# Antibody side chains at the surface of a Harpellales OB-fold protein

The binder covered a surface of strands, loops and a helix near the C-terminus of the target, a single-stranded DNA binding protein Ssb-like OB fold domain-containing protein from Harpellales. The binder was an antibody Fv, with VH and VL each numbered sequentially. All structures and binding effects were computed, and none was measured.

Target: MYLNKPSNRLVLISEFKPSMRGFDCEFIVLNCAIPTKLRDGGQVCKFKVSDKSGSIVLTLWGDSGEFIKPGDILRLEGAEAKLFKNTIFVTTSRYGKIKRIGENNMIFNELPFFSEVLWLTEEEHQMRQNENQPL

Starting design: VH: EVQLVESGGGLVQPGGSLRLSCSASGFTFSKYEMHWVRQVPGKGLVWISFTDQAGISTAYADSVRGRFIISRDNAKNTLYLEMNNLRGEDTAVYYCARTSKYNADWGQGTLVTVSS VL: DIQLTQSPDSLAVSLGERATINCKSSQSLLYESLKINLLNWYQQRPGQPPRLLIHWASNRASGVPDRFSGSGFGTDFTLTITSLQAEDVAIYYCQQDYTDEWTFGQGTKLEIK

Here is the predicted structure of the unmutated complex.
């Protein structure tokens, strides 16, 4: 019996869909973007994170991302998948929790990078079909 | 065709309240973050507020925090700005806006005038 | 927050000539997922609402003439207007879309010399 066994099924990055909420997941942190200071004195931090199924952007607001480093293994309890500029990212929901559960000992694949996949609405599909140049 | 149409502007006395609406059509409103931006006549553009797709995560410029409340009703494809305790410096044209992979879309604006 | 500084604050350019407006960001606007720079340019003619000119550093918005172009990377961006015409008299703004707390440059007033 593992003392740190999760109580719920862990969702793999490859299974994430926009508007999914309330799921649990685990991944290793690959890199961190420079934090952006917000007007209320908080910050937003973006990370590239990965599990065995691929990689995705993790976005965290406030202080929750302040001490996260490359190599950390994170468990999100109550995660949410959302869109930013038509690309998927994962975050903690309003009532979700983030736990650092280890470091440097997780099997992962950087590819596919799911945050480079475009999620288009019907009107955006039409615009893409009529476009002569990449965006 | 993407359309954003603001309404609800007008003349209000200092200390008063006003509620702006932004009606959205031509896109899947609930999949987009929404913003309010204002412009004092003859001055530059100033960001005011943001709400996420669900209306749960919000942010405000310092000048309006605690007085303005952004909200959305995804069933009605409508964005709102509740403005309370209005001041003379709140006199501006108010725009709603969104960005996407392919474009940035703004409404035509609605004028709010705060004057005795 | 991300600060945007435009230069110059104003300029006067003869008809048919070239205008160049710069925007500098206090941090990189490169969005790694799409490999794009999240900086927009707007035109605002007197008495009109803002009009999107350039989307994400270099992509002309629908209906914008070829004489408008954008370039740049990371922190340094440029709007170029060639063959200046009378209708190009306006105030031009850069705007960062990297965070949900948008920032605008202070604006650049373009006049005919």
């Amino acid at each position: 019996m593992y003392l740190n066994k999760p109580s719920n099924r862990l969702v793999l990055i490859s299974e994430f869909k926009p508007s999914m909420r309330g799921f649990d997941c685990e991944f290793i942190v690959l890199n961190c973007a420079i934090p952006t200071k917000l007007r209320d004195g908080g910050q937003v931090c973006k990370f590239k994170v990965s599990d065995k199924s691929g990689s995705i952007v993790l976005t965290l607001w406030g202080d929750s991302g302040e001490f996260i480093k490359p190599g950390d293994i994170l468990r999100l309890e109550g995660a949410e998948a959302k869109l930013f500029k038509n690309t998927i990212f994962v975050t903690t929901s309003r009532y979700g929790k983030i736990k650092r559960i280890g470091e440097n000992n997780m099997i992962f694949n950087e590819l596919p990078f799911f945050s480079e996949v475009l999620w288009l609405t019907e009107e955006e599909h039409q615009m893409r079909q009529n476009e002569n140049q990449p965006l | 065709e993407v359309q954003l149409v603001e309404s609800g502007g007008g003349l209000v006395q200092p200390g008063g309240s006003l509620r702006l609406s932004c009606s959205a059509s031509g896109f899947t409103f609930s999949k987009y973050e929404m913003h309010w931006v204002r412009q004092v006549p003859g001055k530059g553009l100033v960001w005011i507020s943001f709400t996420d797709q669900a209306g749960i995560s919000t942010a405000y410029a310092d000048s309006v925090r605690g007085r303005f409340i952004i909200s959305r009703d995804n069933a009605k494809n409508t964005l709102y700005l509740e403005m309370n305790n209005l001041r003379g410096e709140d006199t501006a044209v108010y725009y709603c806006a969104r960005t996407s992979k392919y474009n940035a879309d703004w409404g035509q604006g609605t004028l709010v005038t705060v004057s005795s | 927050d991300i600060q945007l500084t435009q230069s110059p604050d104003s300029l006067a350019v003869s008809l048919g000539e070239r205008a160049t407006i710069n925007c500098k960001s206090s941090q990189s606007l490169l969005y790694e997922s799409l490999k794009i720079n999240l900086l927009n340019w707007y035109q605002q003619r007197p008495g009109q609402p803002p009009r999107l000119l350039i989307h994400w550093a270099s992509n002309r918005a629908s209906g914008v003439p070829d004489r408008f172009s954008g370039s740049g990377f990371g922190t340094d961006f440029t709007l170029t207007i060639t063959s200046l015409q009378a209708e190009d008299v306006a105030i031009y703004y850069c705007q960062q879309d990297y965070t949900d707390e948008w920032t605008f440059g202070q604006g650049t007033k373009l006049e005919i010399k």

Each design was made from the best one so far, called the working design, and compared with it.

## The target helix and the VL CDR-L1 loop

Against the target, VH Y32G with VH R98D made for a far worse predicted binder. VH Tyr32 had packed on target Thr121 and hydrogen-bonded to Glu124, which VH Arg98 grazed. The variant could not be docked reliably. Losing the ring and placing an acid near a glutamate were both plausible causes.

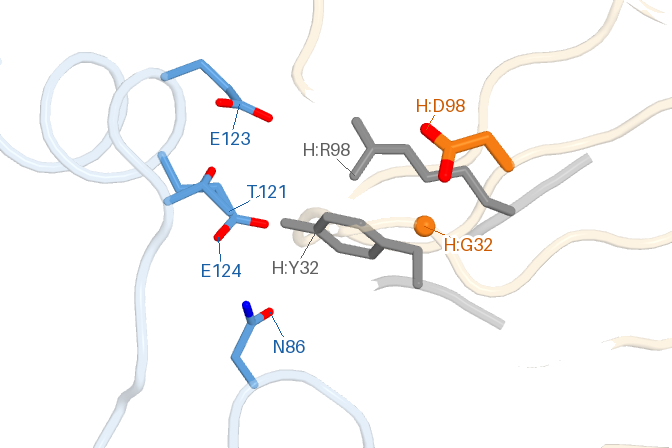
VH Y32G and R98D overlaid on the earlier pose near target Thr121, Glu123 and Glu124, with old side chains gray, new ones orange and target residues blue. In every panel, a dashed line is a polar contact in that particular model; the discussion ignores those that don't recur across predictions.

Swapped into the working design, VL L34R severely impaired predicted binding. The leucine had rested on target Thr87, and with arginine the model found no dependable placement. A long, charged side chain may have fitted this spot poorly.

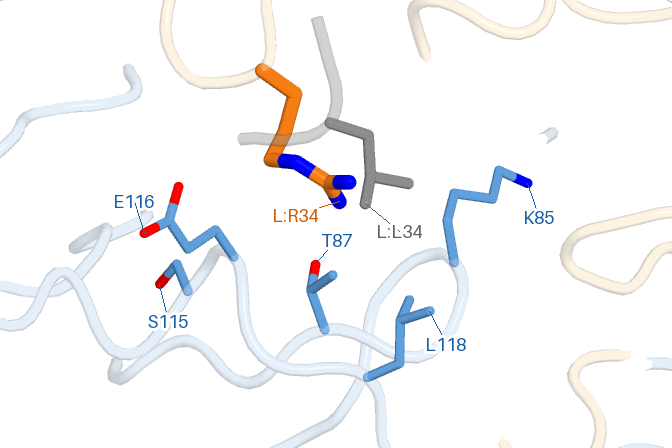
VL L34R overlaid on the earlier pose near target Lys85, Thr87 and Glu116.

Next came VH Y32H with VH Y102K, a pair predicted to hurt binding greatly. VH Tyr102 had lain against target Leu120, Glu124, Met127, Arg128, Glu131 and Leu135, and no trustworthy complex emerged afterwards. Lysine probably could not replace that broad ring, although the change at VH Tyr32 may have contributed.

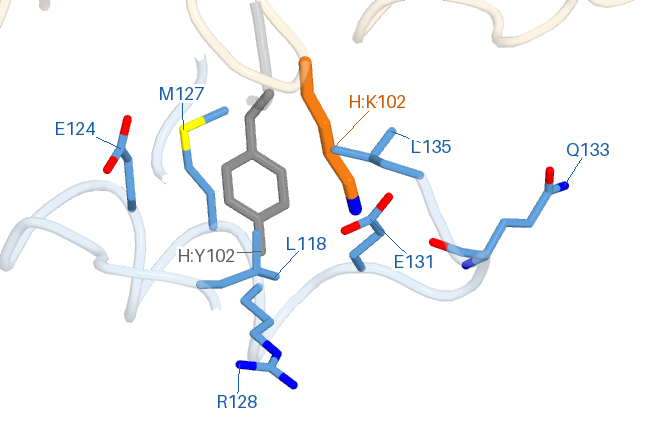
VH Y102K overlaid on the earlier pose near target Glu124, Met127, Arg128 and Glu131.

For VH F27L against the working design, the predicted advantage lay heavily with the working design. The phenylalanine had only brushed target Glu123, so contacts did not explain why the variant's position became uncertain. The ring may have supported the shape of CDR-H1.

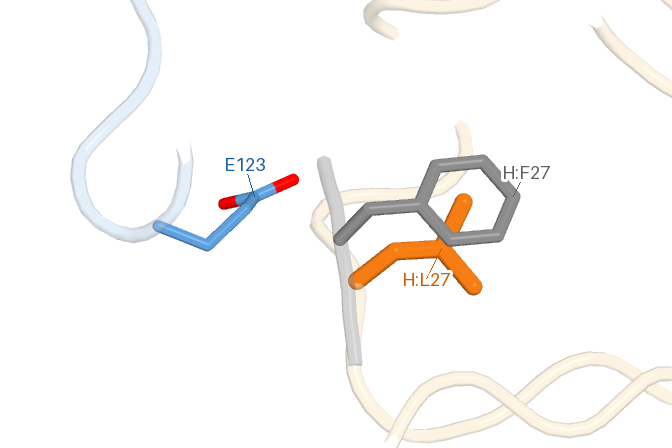
VH F27L overlaid on the earlier pose near target Glu123.

## The target strands and neighboring loops

Predicted affinity following VL S33F turned out much higher. Serine had touched target Phe113 and Ser115. Phenylalanine kept Phe113 and reached Ala33, Lys46, Phe47, Lys48 and Val57, suggesting that its ring covered nonpolar surface, including the lysines' hydrocarbon stems, that serine was too short to use. This became the working design.

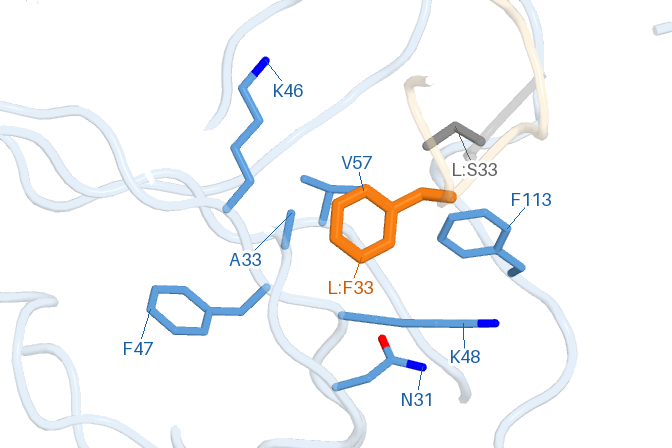
VL S33F with target Ala33, Lys46, Phe47, Lys48, Val57 and Phe113.

VL Y98W made for an essentially unchanged binder in the model. Tyrosine had skimmed target Thr36, Lys46 and Phe84, while tryptophan pressed more closely on the first two. Elsewhere, VH Lys101 lost its backbone hydrogen bond to target Asn86. The larger ring brought no net benefit and was not retained.

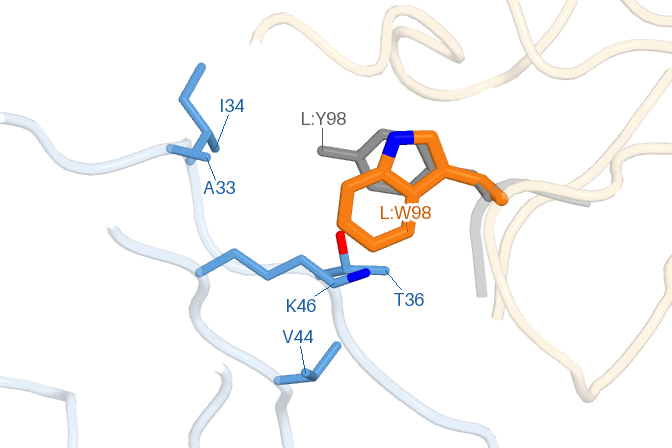
VL Y98W with target Thr36, Val44 and Lys46.

Introduced into the working design, VL F33Q scarcely altered predicted binding. Glutamine gave up target Ala33 and Phe113, but still lay on Lys46, Phe47, Lys48 and Val57 and formed hydrogen bonds to Asn31 and the Lys46 backbone. These bonds appeared to compensate for the missing ring. Phenylalanine stayed.

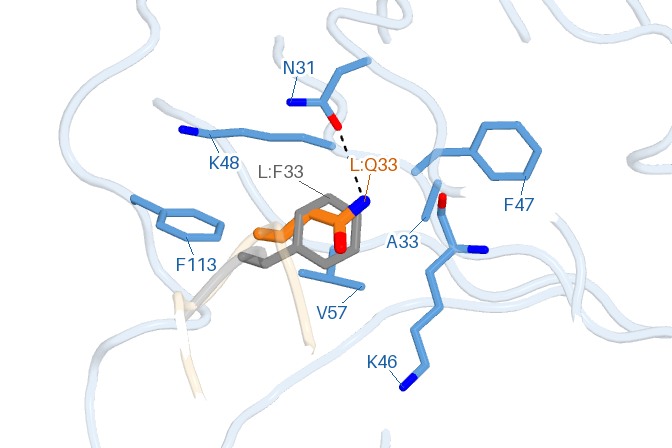
VL F33Q with target Asn31, Lys46, Phe47, Lys48 and Val57.

The next pair, VH Q53P with VL F33S, hurt predicted binding badly. Serine surrendered the ring's packing on the strands, and proline could not reproduce the hydrogen bond from VH Gln53 to the backbone of target Leu83. No reliable complex was obtained. Because the starting design had docked with that same serine, the proline probably added damage of its own.

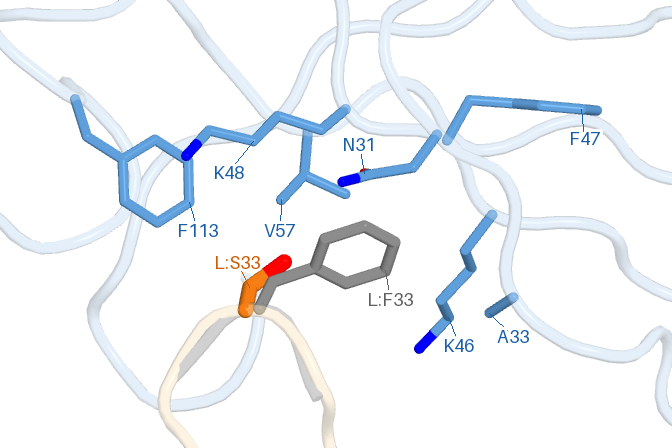
VL F33S overlaid on the earlier pose near target Lys46, Phe47, Lys48 and Val57.

Between VL F33L and the working design, the computed advantage went to the working design. Like glutamine, leucine retained target Lys46, Phe47, Lys48 and Val57 while losing Ala33 and Phe113, but its side chain could offer no hydrogen bonds in exchange. The site seemed to reward either broad coverage or well-placed polar groups, with hydrophobicity alone insufficient.

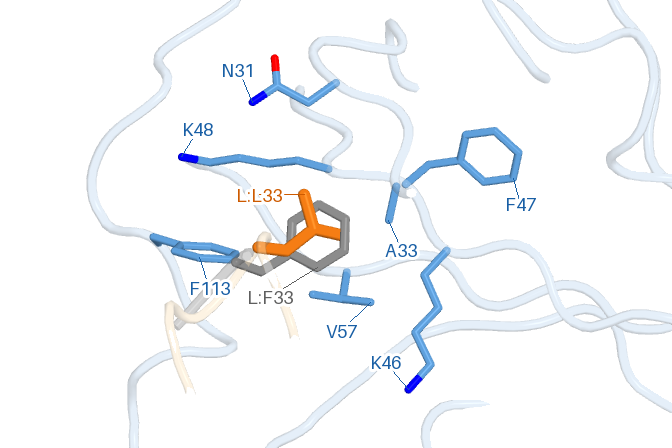
VL F33L with target Ala33, Lys46, Phe47, Val57 and Phe113.

## The target segment from Thr36 to Arg39

Modelled affinity after VL E101N came out lower. Glutamate had packed on target Leu38 and Arg39 and held the arginine through a salt bridge and hydrogen bonds involving the backbone. The shorter, neutral asparagine made no lasting contact, and VH Trp47 and VL Trp102 also lost their hold on Arg39. The glutamate thus appeared to anchor a wider cluster.

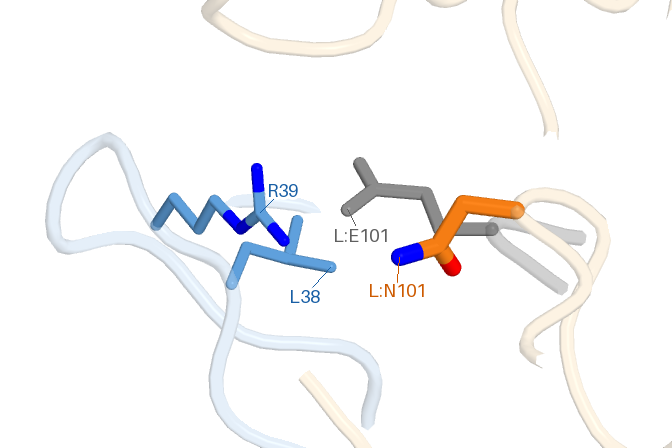
VL E101N with target Leu38 and Arg39.

Against the target, VL Y98M produced a better predicted binder. Methionine touched target Thr36, Lys46 and Phe84 as lightly as tyrosine had, so its own contacts did not explain the gain. Nearby, VL Asp1 traded its salt bridge with target Arg39 for a backbone hydrogen bond with Leu38, and VL Gln27 shifted its hydrogen bond from target Thr36 to the Lys37 backbone. A flexible side chain may have let these neighbors settle better than either aromatic ring did. The swap was carried forward.

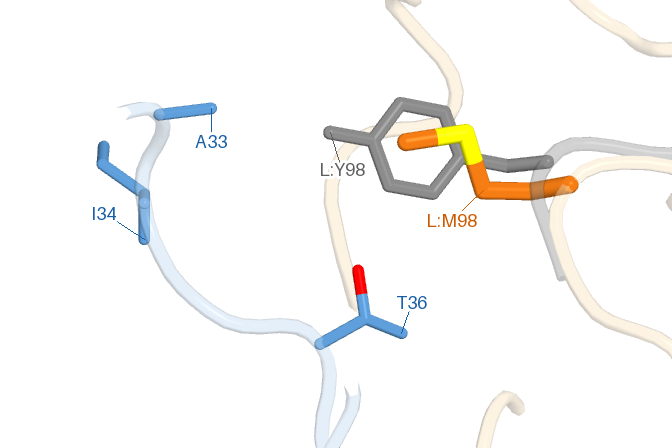
VL Y98M with target Ala33, Ile34 and Thr36.

## CDR-L1 and CDR-L2 around target Lys46 and Phe84

Added together to the working design, VL Y31D and VL W56I boosted predicted binding. VL Tyr31 had packed on target Lys46 and Phe84, whereas aspartate formed a salt bridge with Lys46. VL Trp56 had covered target Lys85, whereas isoleucine only grazed Glu131. Target Lys85 gained contacts with VH Thr99 and Lys101, and VL Glu32 bonded to the backbone of target Ile34. Charge pairing and freed space around Lys85 could each have helped, but neither swap was tested alone. Both entered the working design.

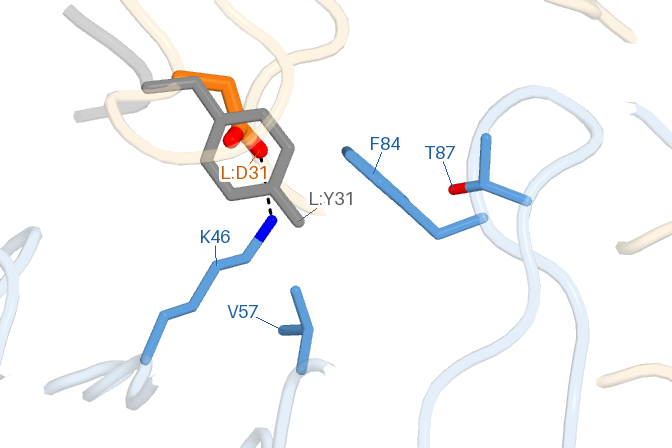
VL Y31D with target Lys46, Val57, Phe84 and Thr87.

Then came VL L34F with VL R60I, which together hurt predicted binding. Leucine had sat on target Phe84 and Thr87. Phenylalanine left Phe84 and spread over Val57, Thr87, Phe113, Ser115 and Glu116, while VL position 60 had no persistent contact in either form. VH Ser100 lost its hydrogen bond to target Glu124, and VH Tyr102 left Glu131. The ring may have displaced the binder, though an indirect effect of R60I could not be excluded.

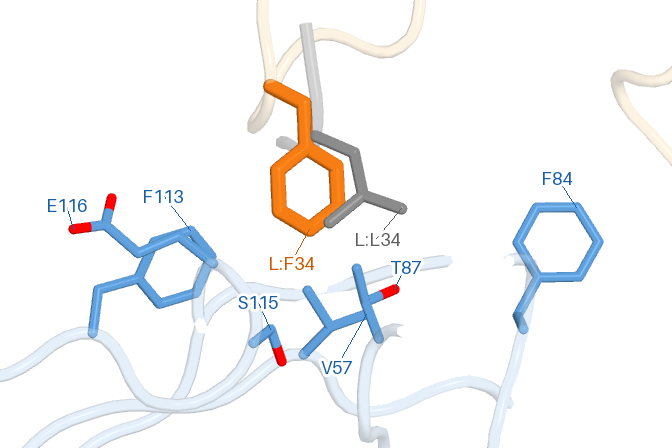
VL L34F with target Val57, Phe84, Thr87, Phe113 and Ser115.

VL L38F against the working design was roughly a tie in predicted binding. Both side chains packed on target Phe84 and Lys85, and VL Leu34 lost touch with Phe84 in the variant. The ring seemed to supply little that leucine did not, and leucine was kept.

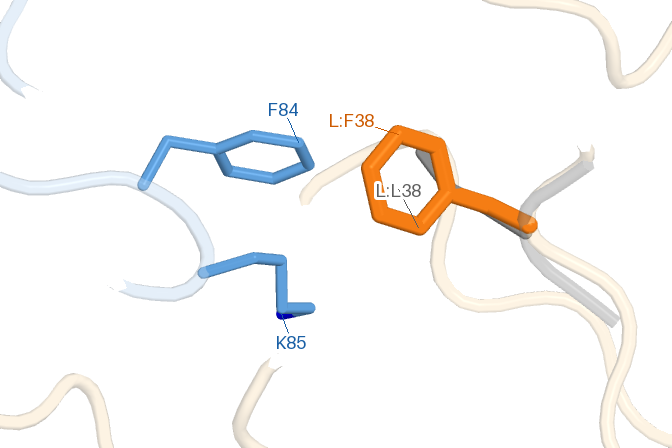
VL L38F with target Phe84 and Lys85.

Computed affinity following VL S62E was about the same. Serine had been at the fringe of target Met127 and Asn130. Glutamate packed on Met127 without forming a salt bridge, while VL Glu101 lost some contact with target Arg39. These changes may have offset each other, and the swap was not kept.

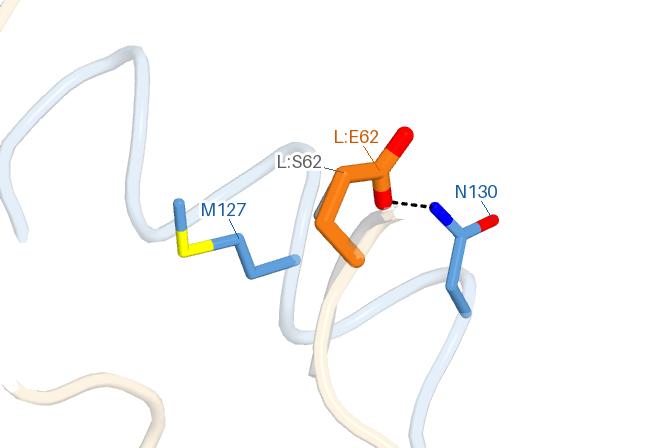
VL S62E with target Met127 and Asn130.

## The final design and the target's preferences

The best design overall carried VL Y31D, S33F, W56I and Y98M, with VH unchanged. It was predicted to bind far better than the start, with a confidently modelled interface.

Final design: VH: EVQLVESGGGLVQPGGSLRLSCSASGFTFSKYEMHWVRQVPGKGLVWISFTDQAGISTAYADSVRGRFIISRDNAKNTLYLEMNNLRGEDTAVYYCARTSKYNADWGQGTLVTVSS VL: DIQLTQSPDSLAVSLGERATINCKSSQSLLDEFLKINLLNWYQQRPGQPPRLLIHIASNRASGVPDRFSGSGFGTDFTLTITSLQAEDVAIYYCQQDMTDEWTFGQGTKLEIK

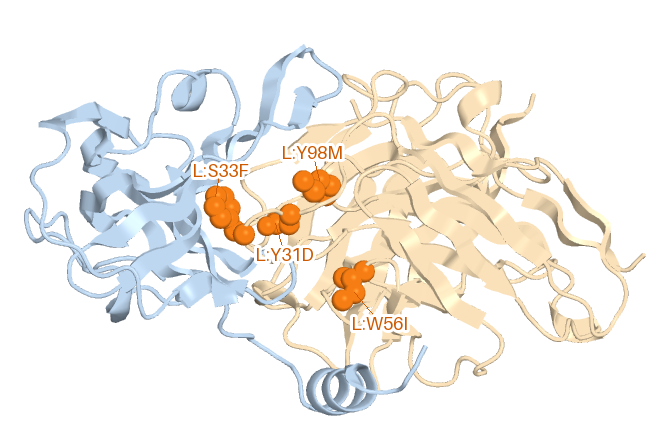
The final complex, with the target pale blue, the binder pale orange and side chains that differ from the start as orange spheres.

On the target strands around Lys46, Phe47, Lys48 and Val57, the predictions favored phenylalanine at VL 33, with hydrogen-bonding glutamine a comparable alternative and leucine or serine poorer. They favored glutamate at VL 101 to hold target Arg39, and methionine over an aromatic residue at VL 98. Aspartate at VL 31, facing target Lys46, was favored in combination with isoleucine at VL 56. Around target Phe84 and Thr87, leucine sufficed at VL 38 and remained the best-supported choice at VL 34.

In VH, the predictions favored retaining Phe27, the Tyr32, Arg98 and Tyr102 side chains facing the target helix, and Gln53 against the target Leu83 backbone, although all but Phe27 were changed only in paired swaps. They argued against arginine at VL 34, proline at VH 53, trading the acid at VL 101 for an amide, and stripping the VH aromatic rings. Extra bulk or contact alone did not reliably improve predicted binding.